The target is a DUF4144 family protein from Shewanella; the chain shown may be one domain of it. The binder is an antibody Fv, made of a heavy variable domain (VH) and a light variable domain (VL). Residues are numbered sequentially along each chain, not by an antibody scheme.

Target sequence: MTTAPKNELTDVCWPALWLAAQADELVVVEDLHDLIALAGEQYRLVNVADRLIDSQLQQWCWQDNAWLHQPARCTLVELTEHFRRHAALCNVCCLEKLTFPDFTTLINTLKSID

Starting design: VH: QVQLKESGPGLVAPSQSLSITCTVSGFSLTSFSINWVRQPPEKGLEWLGMITASGGTDYNSALKSRLSITKDNSKSQVFLKMNSLQTDDTARYYCAMEFLPNLFIYWGQGTLVTVSA VL: NIMMTQSPSSLAVSAGEKVTMSCKSSQSLFDEDLKVNLLAWYQQKPGQSPKLLIYWESGRFSGVPDRFTGSGSGTDFTLTINSVQTEDLAVYYCHQSYDGNTFGGGTKLEIK

In silico complex, binder last:
């Protein structure tokens, strides 16, 4: 038996958001195959402490060559702050009062500005 | 840009030990596992072993007694050692980056090791 | 110890023809967590390192043309090239990662 941790992606509710630990960019991940495609295109390689946040605000952290499920859920408030940082990279104005009622509205808005 | 490059001795005498270095760039050894695969001339691929991001190792059961894989994360280097070489250990030796459950998406060019008296 | 058996060991076809090659595992490769078969196909062109073509039985890796199709039933897996091109000259290896790592013996594809 290897000592490598196993990916805990069974319960991901897609679509999800990939949050870089060291950057403000958010990436929409539509399903597990999309996650592999992003790695193959060299657009985005995962780093330690990167997070995956699913549509139920469950989260995973990249650690030891695996996505490991975290017990604490992300909050919509925290995710909205990450959205604002990303949107600032896209030169979107009026971000300080931007809020979202749910994950679906947030992700659809993210797709429209990307 | 992800790159892996193997460096080895080229020619080794029988009964001696082999040491090969895999130098990586474009990713961190603390984030990804590295696998070793060899290919004898005109033959197929044979998995040798791997080292995880956290430093755990696993080996091909047929070769386990002769293999050791270690790494130095700060130098971005992974080391393969194989003892008691014989002529049928002649092969091109590759290192590869593992993504998700054992998908080898980036490979080095390989280094040829010839075991000859 | 999972055994991987590929057939045929070699074949030759004309450009434009359909090619099918087989890979059989000695046991199930199905991962209950991911709900996929942990079976991959690698292409190795002459003088090159292997490249991932197909992951999890049927997923096409980035940049792989759609003429390459992976499929399977139980422990029997198939790589199909619907219209072979001259650049498809290679050896094709299946690979299991369910328990350890095992490559099949390879199928050498030649273009007449």
């Amino acid at each position: 038996m290897t000592t490598a941790p196993k990916n805990e992606l069974t319960d991901v509710c897609w679509p999800a958001l990939w949050l870089a630990a060291q950057a403000d960019e958010l990436v929409v991940v539509e399903d597990l195959h999309d996650l592999i495609a992003l790695a193959g295109e060299q657009y985005r390689l995962v780093n330690v402490a990167d997070r995956l946040i699913d549509s139920q605000l469950q989260q995973w952290c990249w650690q030891d060559n695996a996505w490991l499920h975290q017990p604490a859920r992300c909050t919509l408030v925290e995710l909205t702050e990450h959205f604002r940082r990303h949107a600032a990279l896209c030169n979107v104005c009026c971000l300080e009062k931007l809020t979202f009622p749910d994950f679906t509205t947030l992700i659809n808005t993210l797709k429209s500005i990307d | 840009q992800v790159q892996l490059k193997e460096s080895g001795p080229g020619l080794v005498a029988p009964s001696q030990s082999l040491s090969i270095t895999c130098t990586v760039s474009g990713f961190s050894l603390t984030s990804f596992s590295i696998n070793w695969v060899r290919q004898p001339p005109e033959k197929g691929l044979e998995w040798l072993g791997m080292i995880t991001a956290s430093g755990g190792t696993d080996y091909n059961s047929a070769l386990k007694s002769r293999l050791s894989i270690t790494k130095d994360n700060s130098k971005s280097q992974v080391f393969l050692k194989m003892n008691s070489l014989q002529t049928d250990d002649t092969a091109r030796y590759y290192c590869a980056m593992e993504f998700l459950p054992n998908l080898f998406i980036y490979w080095g060019q390989g280094t040829l090791v010839t075991v000859s008296a | 110890n999972i055994m991987m058996t590929q057939s045929p060991s070699s074949l030759a076809v004309s450009a434009g023809e359909k090619v099918t090659m087989s890979c059989k595992s000695s046991q199930s490769l199905f991962d209950e967590d991911l709900k996929v078969n942990l079976l991959a196909w690698y292409q190795q062109k002459p003088g090159q390192s292997p490249k991932l073509l197909i992951y999890w039985e049927s997923g096409r890796f980035s940049g792989v043309p759609d003429r390459f199709t992976g499929s399977g039933s139980g422990t029997d897996f198939t790589l199909t090239i619907n219209s072979v091109q001259t650049e498809d000259l290679a050896v094709y290896y299946c690979h299991q990662s369910y328990d350890g790592n095992t490559f099949g013996g390879g199928t050498k594809l030649e273009i007449k």

No laboratory measurements inform this account: the structures and the binding outcomes alike are computational predictions.

The site centres on a greasy patch of the target, where Leu35, Ile36 and Ala39 on a helix lie near Trp62 on a strand. Around it run the loop from Tyr43 to Val48, the polar pair Asp64 and Asn65, and an N-terminal loop that carries Lys6 and Asn7. In the starting model, the third heavy-chain loop (CDR-H3) covers the greasy patch with Phe99, Leu100 and Leu103. CDR-H1 and CDR-H2 reach the strand and the polar pair. VL adds Tyr55, Trp56 and Phe61 over the helix, and Asp31 and Asp33 near Lys6. This design is the first baseline.

### Round 1: VH Thr52Ser

If Thr52Ser goes ahead in CDR-H2, the baseline is predicted to be matched as a binder of the target. Thr52 rests against target Ala4; Ser52 makes no lasting contact with the target. The lost methyl group probably contributes little at this edge of the site. The baseline is unchanged.

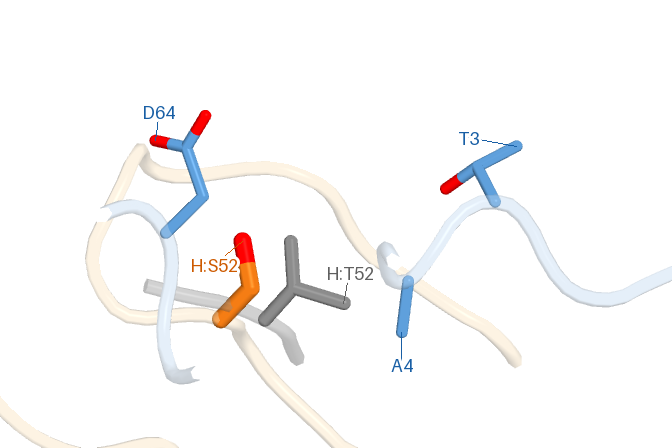
VH Thr52Ser beside target residues Thr3, Ala4 and Asp64, with the old side chain in gray, the new one in orange and the target in blue. The close-ups each come from a single predicted structure, whose polar contacts are dashed; only those that persist from model to model count as bonds in the text.

### Round 2: VL Ser62Leu

The predicted outcome of Ser62Leu in CDR-L2 for engagement of the target is a loss. Ser62 is a small polar residue lying against target Gly40. The model does not settle on a placement for Leu62, so its contacts cannot be read. Leucine's greater bulk may be hard to fit here. The baseline stays as it is.

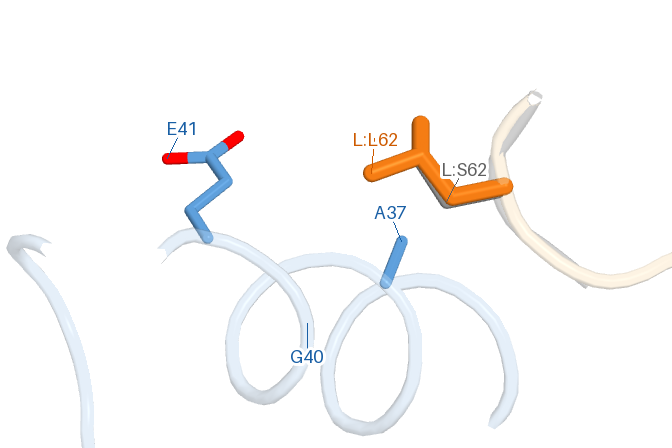
VL Ser62Leu near target residues Ala37, Gly40 and Glu41.

### Round 3: VH Pro101Glu

The Pro101Glu variant, in CDR-H3, is a keeper: it is predicted to bind the target better. Pro101 has only a glancing contact with target Asn7. The Glu101 side chain hydrogen-bonds to both the backbone and the side chain of Asn7. A polar group suits this polar neighbour, which is the likely reason for the gain. Glu101 enters the baseline.

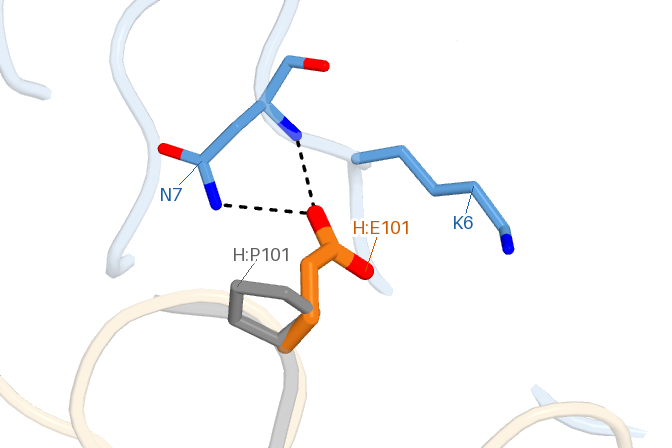
VH Pro101Glu facing target residues Lys6 and Asn7.

### Round 4: VL Asp33Asn

Binding to the target is what is examined for the Asp33Asn variant in CDR-L1, and the predicted result is parity with the baseline. The main contact at this position is a hydrogen bond from the residue's own backbone to target Thr10, and it is present with either side chain. That may be why removing the negative charge costs nothing visible. Asp33 remains in the baseline.

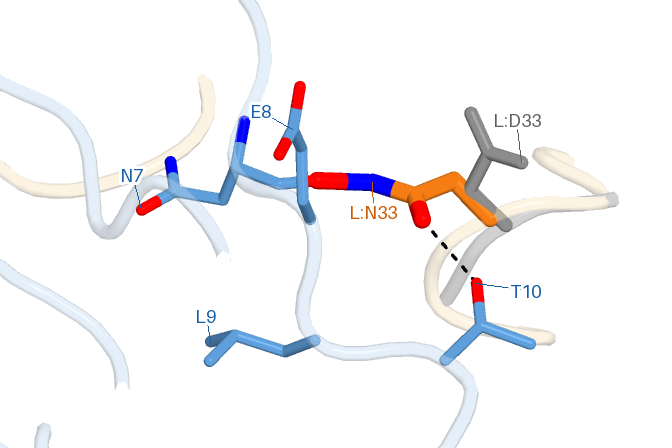
VL Asp33Asn near target residues Asn7, Glu8, Leu9 and Thr10.

### Round 5: VH Ser28Gly, Leu100Met and Leu103Asp

If Ser28Gly, Leu100Met and Leu103Asp are made together, the binder is expected to bind the target worse. Ser28, in CDR-H1, is only marginally in contact with target Asn47, and Gly28 has no stable contact. In CDR-H3, Met100 reaches more of the target than Leu100 does, touching Leu35, Ile36, Trp62 and Trp67 rather than Ile36 alone. Leu103, however, also packs against Ile36, and Asp103 loses that contact. A charged side chain is a poor match for a greasy surface, so Asp103 is a plausible culprit, but the three mutations are not separated. None is carried forward.

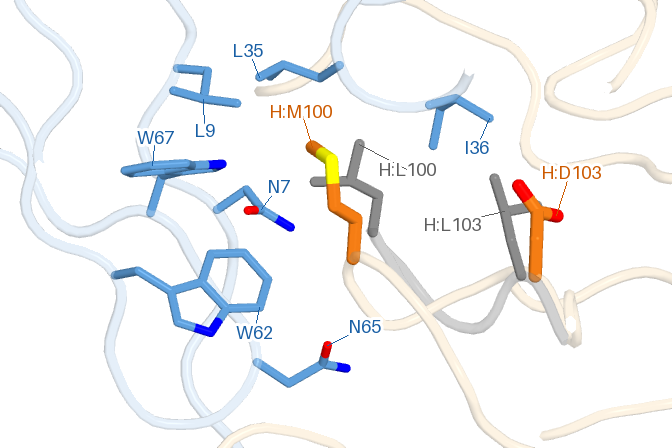
VH Leu100Met and Leu103Asp around target residues Asn7, Leu9, Leu35, Ile36, Trp62, Asn65 and Trp67.

### Round 6: VH Phe32Met and Thr52Val, VL Leu34Tyr

If VH Phe32Met and Thr52Val and VL Leu34Tyr go ahead together, the baseline is predicted to be matched. Phe32, in CDR-H1, covers target Leu45, Val46 and Trp62; Met32 keeps only Trp62. Val52 still rests on Ala4, as Thr52 does. In CDR-L1, Leu34 has slight contact with Leu9 and Leu32, whereas Tyr34 packs on Leu9, Thr10 and Leu32 and hydrogen-bonds to the backbones of Asn7 and Leu9. Elsewhere, Glu101 loses its hydrogen bond to Asn7. Gains and losses may offset one another, but the contribution of each mutation is unknown. The baseline does not change.

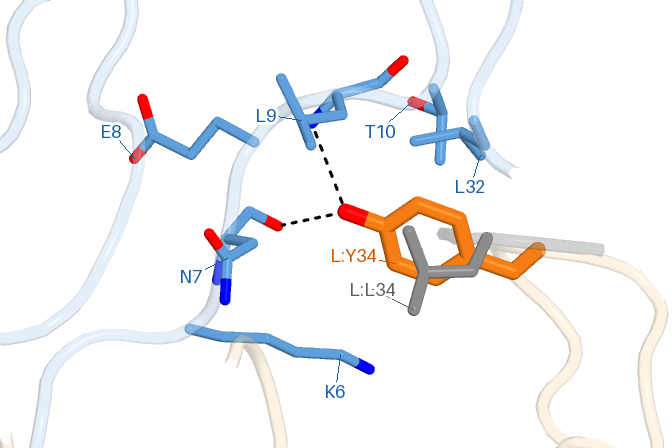
VL Leu34Tyr among target residues Lys6, Asn7, Glu8, Leu9, Thr10 and Leu32.

### Round 7: VH Ser33His

The predicted outcome of Ser33His in CDR-H1 for engagement of the target is an improvement. Ser33 hydrogen-bonds to target Asn65 and packs against it. His33 gives up that hydrogen bond but lies against both Asp64 and Asn65. Its larger ring probably fills more of the space beside this polar pair. Nearby, the backbone of Leu100 gains a hydrogen bond to Asn65, while Leu103 loses its packing on Ile36. His33 joins the baseline.

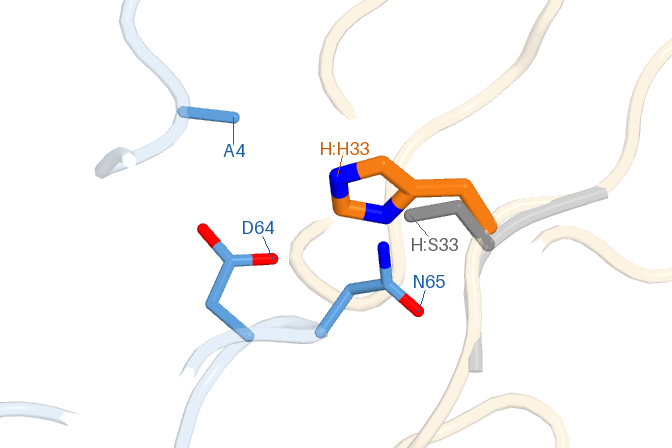
VH Ser33His beside target residues Ala4, Asp64 and Asn65.

### Round 8: VH Phe99Val, VL Tyr55His and Ser62Thr

The variant combining VH Phe99Val with VL Tyr55His and Ser62Thr is a drop: it is predicted to bind the target far worse. Phe99, in CDR-H3, packs on target Ile36, Ala39 and Trp62. Tyr55, a VL framework residue, hydrogen-bonds to His33 of the target and packs on His33 and Ile36. Ser62 touches Gly40. None of the three replacements has a reliable modelled position. The loss of two large aromatic side chains could explain much of the damage, but the mutations are not tested apart. The baseline is kept.

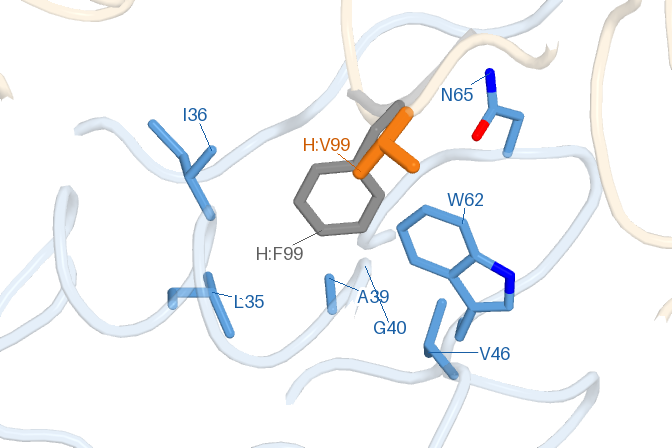
VH Phe99Val near target residues Leu35, Ile36, Ala39, Gly40, Val46, Trp62 and Asn65.

### Round 9: VH Phe32Tyr

Binding to the target is what is examined for the Phe32Tyr variant in CDR-H1, and the predicted result is parity with the baseline. Tyr32 keeps all of Phe32's packing on target Leu45, Val46 and Trp62, and its side chain adds a hydrogen bond to the backbone of Val46. Meanwhile, neighbouring Ser31 loses its hydrogen bond to Asn47. One polar contact gained for one lost is consistent with no net change. Phe32 stays in the baseline.

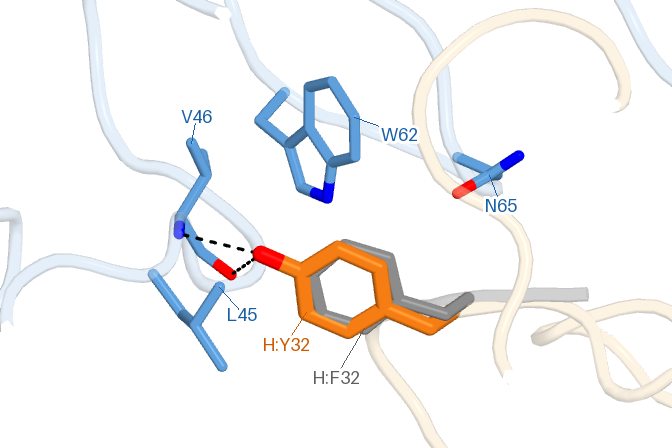
VH Phe32Tyr against target residues Leu45, Val46, Trp62 and Asn65.

### Round 10: VH Ser31Tyr

If Ser31Tyr is made in CDR-H1, the binder is expected to bind the target far worse. The Ser31 side chain hydrogen-bonds to target Asn47 and to the backbone of Val48, and its backbone bonds to Trp62 and Asn65. Tyr31 keeps both backbone links and packs on Asn47 and Val48, but loses the side-chain hydrogen bonds. That loss points in the direction of the result, though it hardly accounts for its size. Ser31 remains in the baseline.

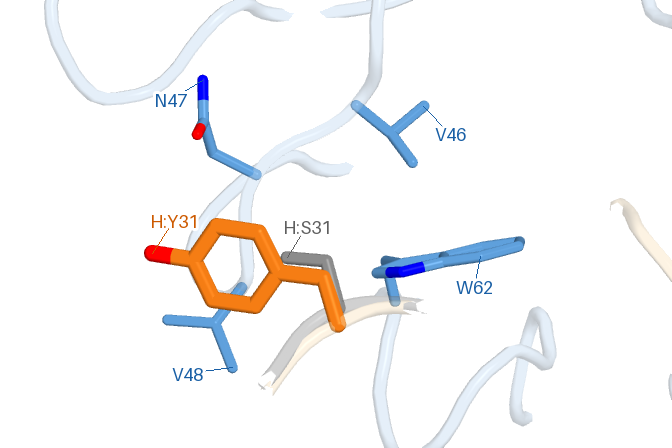
VH Ser31Tyr near target residues Val46, Asn47, Val48 and Trp62.

### Round 11: VH Ser28Glu and Phe99Leu, VL Arg60Lys

If VH Ser28Glu and Phe99Leu and VL Arg60Lys go ahead together, the baseline is predicted to outperform the result by a wide margin. Leu99 still packs on target Ile36 and Ala39 but no longer reaches Trp62, as Phe99 does. Glu28 makes no firm contact, and position 60, in CDR-L2, has none before or after. Hydrogen bonds from the side chains of Ser31 and Tyr106 to the target's backbone also disappear. The smaller, non-aromatic side chain at 99 is a reasonable suspect, not an isolated cause. The baseline is unchanged.

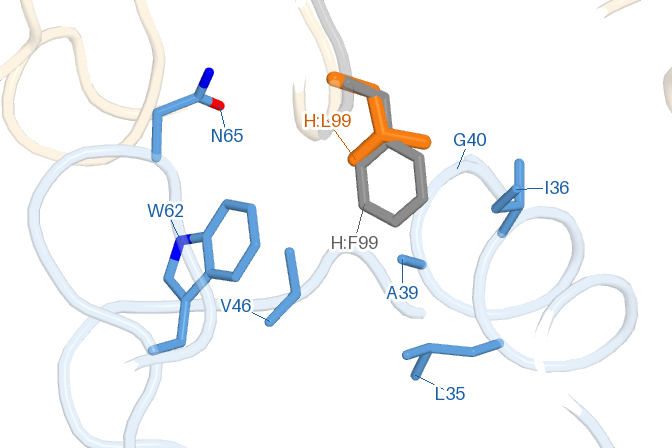
VH Phe99Leu near target residues Leu35, Ile36, Ala39, Gly40, Val46, Trp62 and Asn65.

### Round 12: VH Ser31Tyr, Phe32Tyr and Ile105Leu

The predicted outcome of Ser31Tyr, Phe32Tyr and Ile105Leu together for engagement of the target is an improvement. Here Tyr31 packs on target Val46, Asn47 and Trp62, hydrogen-bonds to the backbone of Val48, and keeps its backbone links to Trp62 and Asn65. Tyr32 repeats the contacts it makes in Round 9. In CDR-H3, Leu105 touches Ala39 more lightly than Ile105 does. Tyr31 alone is predicted to be harmful and Tyr32 alone neutral, so the benefit appears to depend on the combination; how Leu105 contributes is unclear. All three mutations enter the baseline.

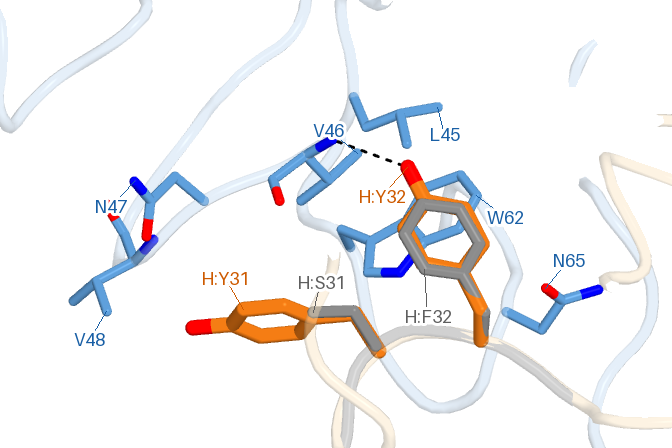
VH Ser31Tyr and Phe32Tyr around target residues Leu45, Val46, Asn47, Val48, Trp62 and Asn65.

### Round 13: VH Phe99Tyr, Leu103Ile and Tyr106Phe

The CDR-H3 variant with Phe99Tyr, Leu103Ile and Tyr106Phe is a keeper: it is predicted to bind the target better. Tyr99 retains Phe99's packing on target Leu35, Ile36, Ala39 and Leu45, and its side chain adds a hydrogen bond to the backbone of Leu35. Ile103 packs on Ile36 just as Leu103 does. Phe106 still covers Tyr43 but gives up Tyr106's hydrogen bonds to the backbones of Ala39 and Gly40. The new bond at Tyr99 may help, although the gain belongs to the set. All three mutations join the baseline.

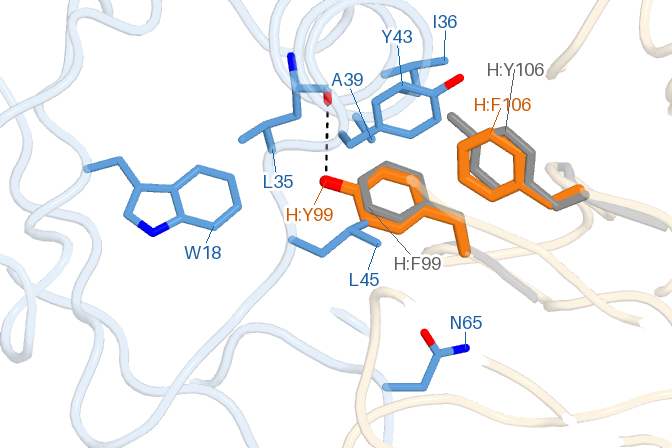
VH Phe99Tyr and Tyr106Phe near target residues Trp18, Leu35, Ile36, Ala39, Tyr43, Leu45 and Asn65.

### Round 14: VL Asp31Gln

Binding to the target is what is examined for the Asp31Gln variant in CDR-L1, and the predicted result is parity with the baseline. Asp31 forms a salt bridge with target Lys6. Gln31 has no charge to offer and only grazes the lysine. The salt bridge therefore seems to add little overall, perhaps because it is exposed to water. Asp31 stays in the baseline.

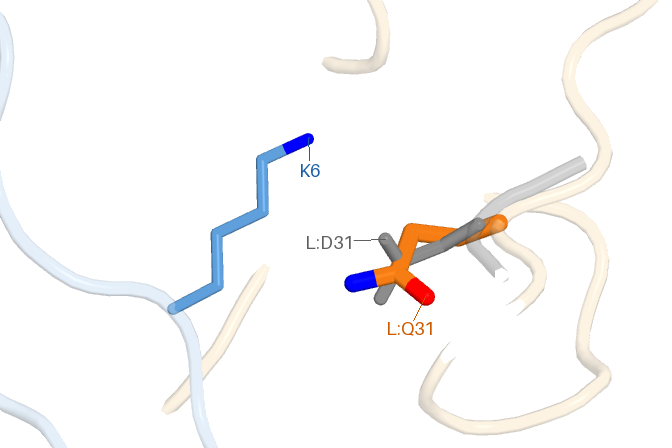
VL Asp31Gln facing target residue Lys6.

### Round 15: VL Asp33Ser

If Asp33Ser is made in CDR-L1, the binder is expected to bind the target equally well. Asp33 hydrogen-bonds through its backbone to target Thr10. Ser33 loses that link, but its side chain hydrogen-bonds to the backbone of Asn7 instead. One polar contact may simply stand in for the other. The baseline keeps Asp33.

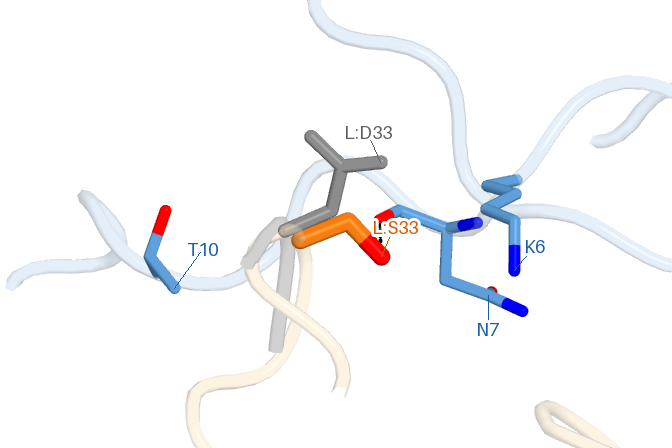
VL Asp33Ser near target residues Lys6, Asn7 and Thr10.

### Round 16: VH Tyr31Ser

If Tyr31Ser goes ahead in CDR-H1, the baseline is predicted to remain the better binder of the target by a wide margin. Tyr31 packs on target Val46, Asn47 and Trp62, with backbone hydrogen bonds to Trp62 and Asn65. Ser31 keeps the link to Trp62 and gains a side-chain hydrogen bond to the backbone of Val48, but loses the packing and the link to Asn65. The missing aromatic surface probably matters most. Tyr31 is retained.

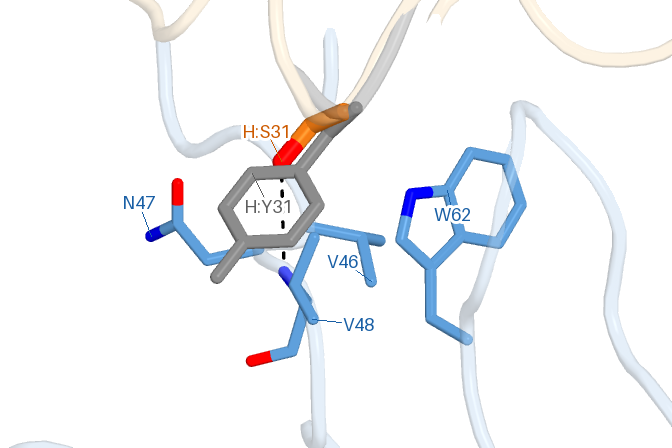
VH Tyr31Ser near target residues Val46, Asn47, Val48 and Trp62.

### The final design

The overall best is the baseline set in Round 13. It is predicted to bind far better than the starting design, and differs from it by eight VH mutations: Ser31Tyr, Phe32Tyr, Ser33His, Phe99Tyr, Pro101Glu, Leu103Ile, Ile105Leu and Tyr106Phe. VL is unchanged.

Final design: VH: QVQLKESGPGLVAPSQSLSITCTVSGFSLTYYHINWVRQPPEKGLEWLGMITASGGTDYNSALKSRLSITKDNSKSQVFLKMNSLQTDDTARYYCAMEYLENIFLFWGQGTLVTVSA VL: NIMMTQSPSSLAVSAGEKVTMSCKSSQSLFDEDLKVNLLAWYQQKPGQSPKLLIYWESGRFSGVPDRFTGSGSGTDFTLTINSVQTEDLAVYYCHQSYDGNTFGGGTKLEIK

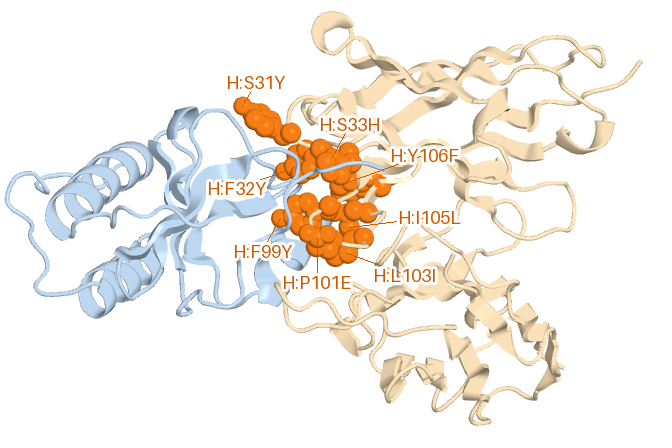
The whole final complex, with the target in pale blue, the binder in pale orange and the side chains that differ from the start as orange spheres.

### What this target wants from a binder

The predictions favor a VH-led interface with aromatic side chains over the greasy patch. At VH 99, a large aromatic residue looks valuable: the sets containing valine or leucine fall far behind, and the set containing tyrosine gains. VH 103 appears to suit a greasy side chain against Ile36; aspartate occurs there only in a losing set, so the warning against charge is tentative.

In CDR-H1, tyrosine at VH 31 depends on its surroundings. It is harmful alone in the earlier background, yet valuable once the mutations of Rounds 12 and 13 are in place. VH 32 tolerates phenylalanine or tyrosine, both of which cover Leu45, Val46 and Trp62.

Two single mutations give the clearest lessons. Glutamate at VH 101 suits polar Asn7, and histidine at VH 33 suits the Asp64 and Asn65 pair.

The edges are more forgiving. Serine matches threonine at VH 52, and VL 31 and 33 accept uncharged polar residues without a predicted cost, so a negative charge near Lys6 seems optional. At VL 62, small serine is the safer choice, since leucine alone is predicted to weaken binding. VL Tyr55 is best left in place, with the caution that its replacement is tested only alongside others.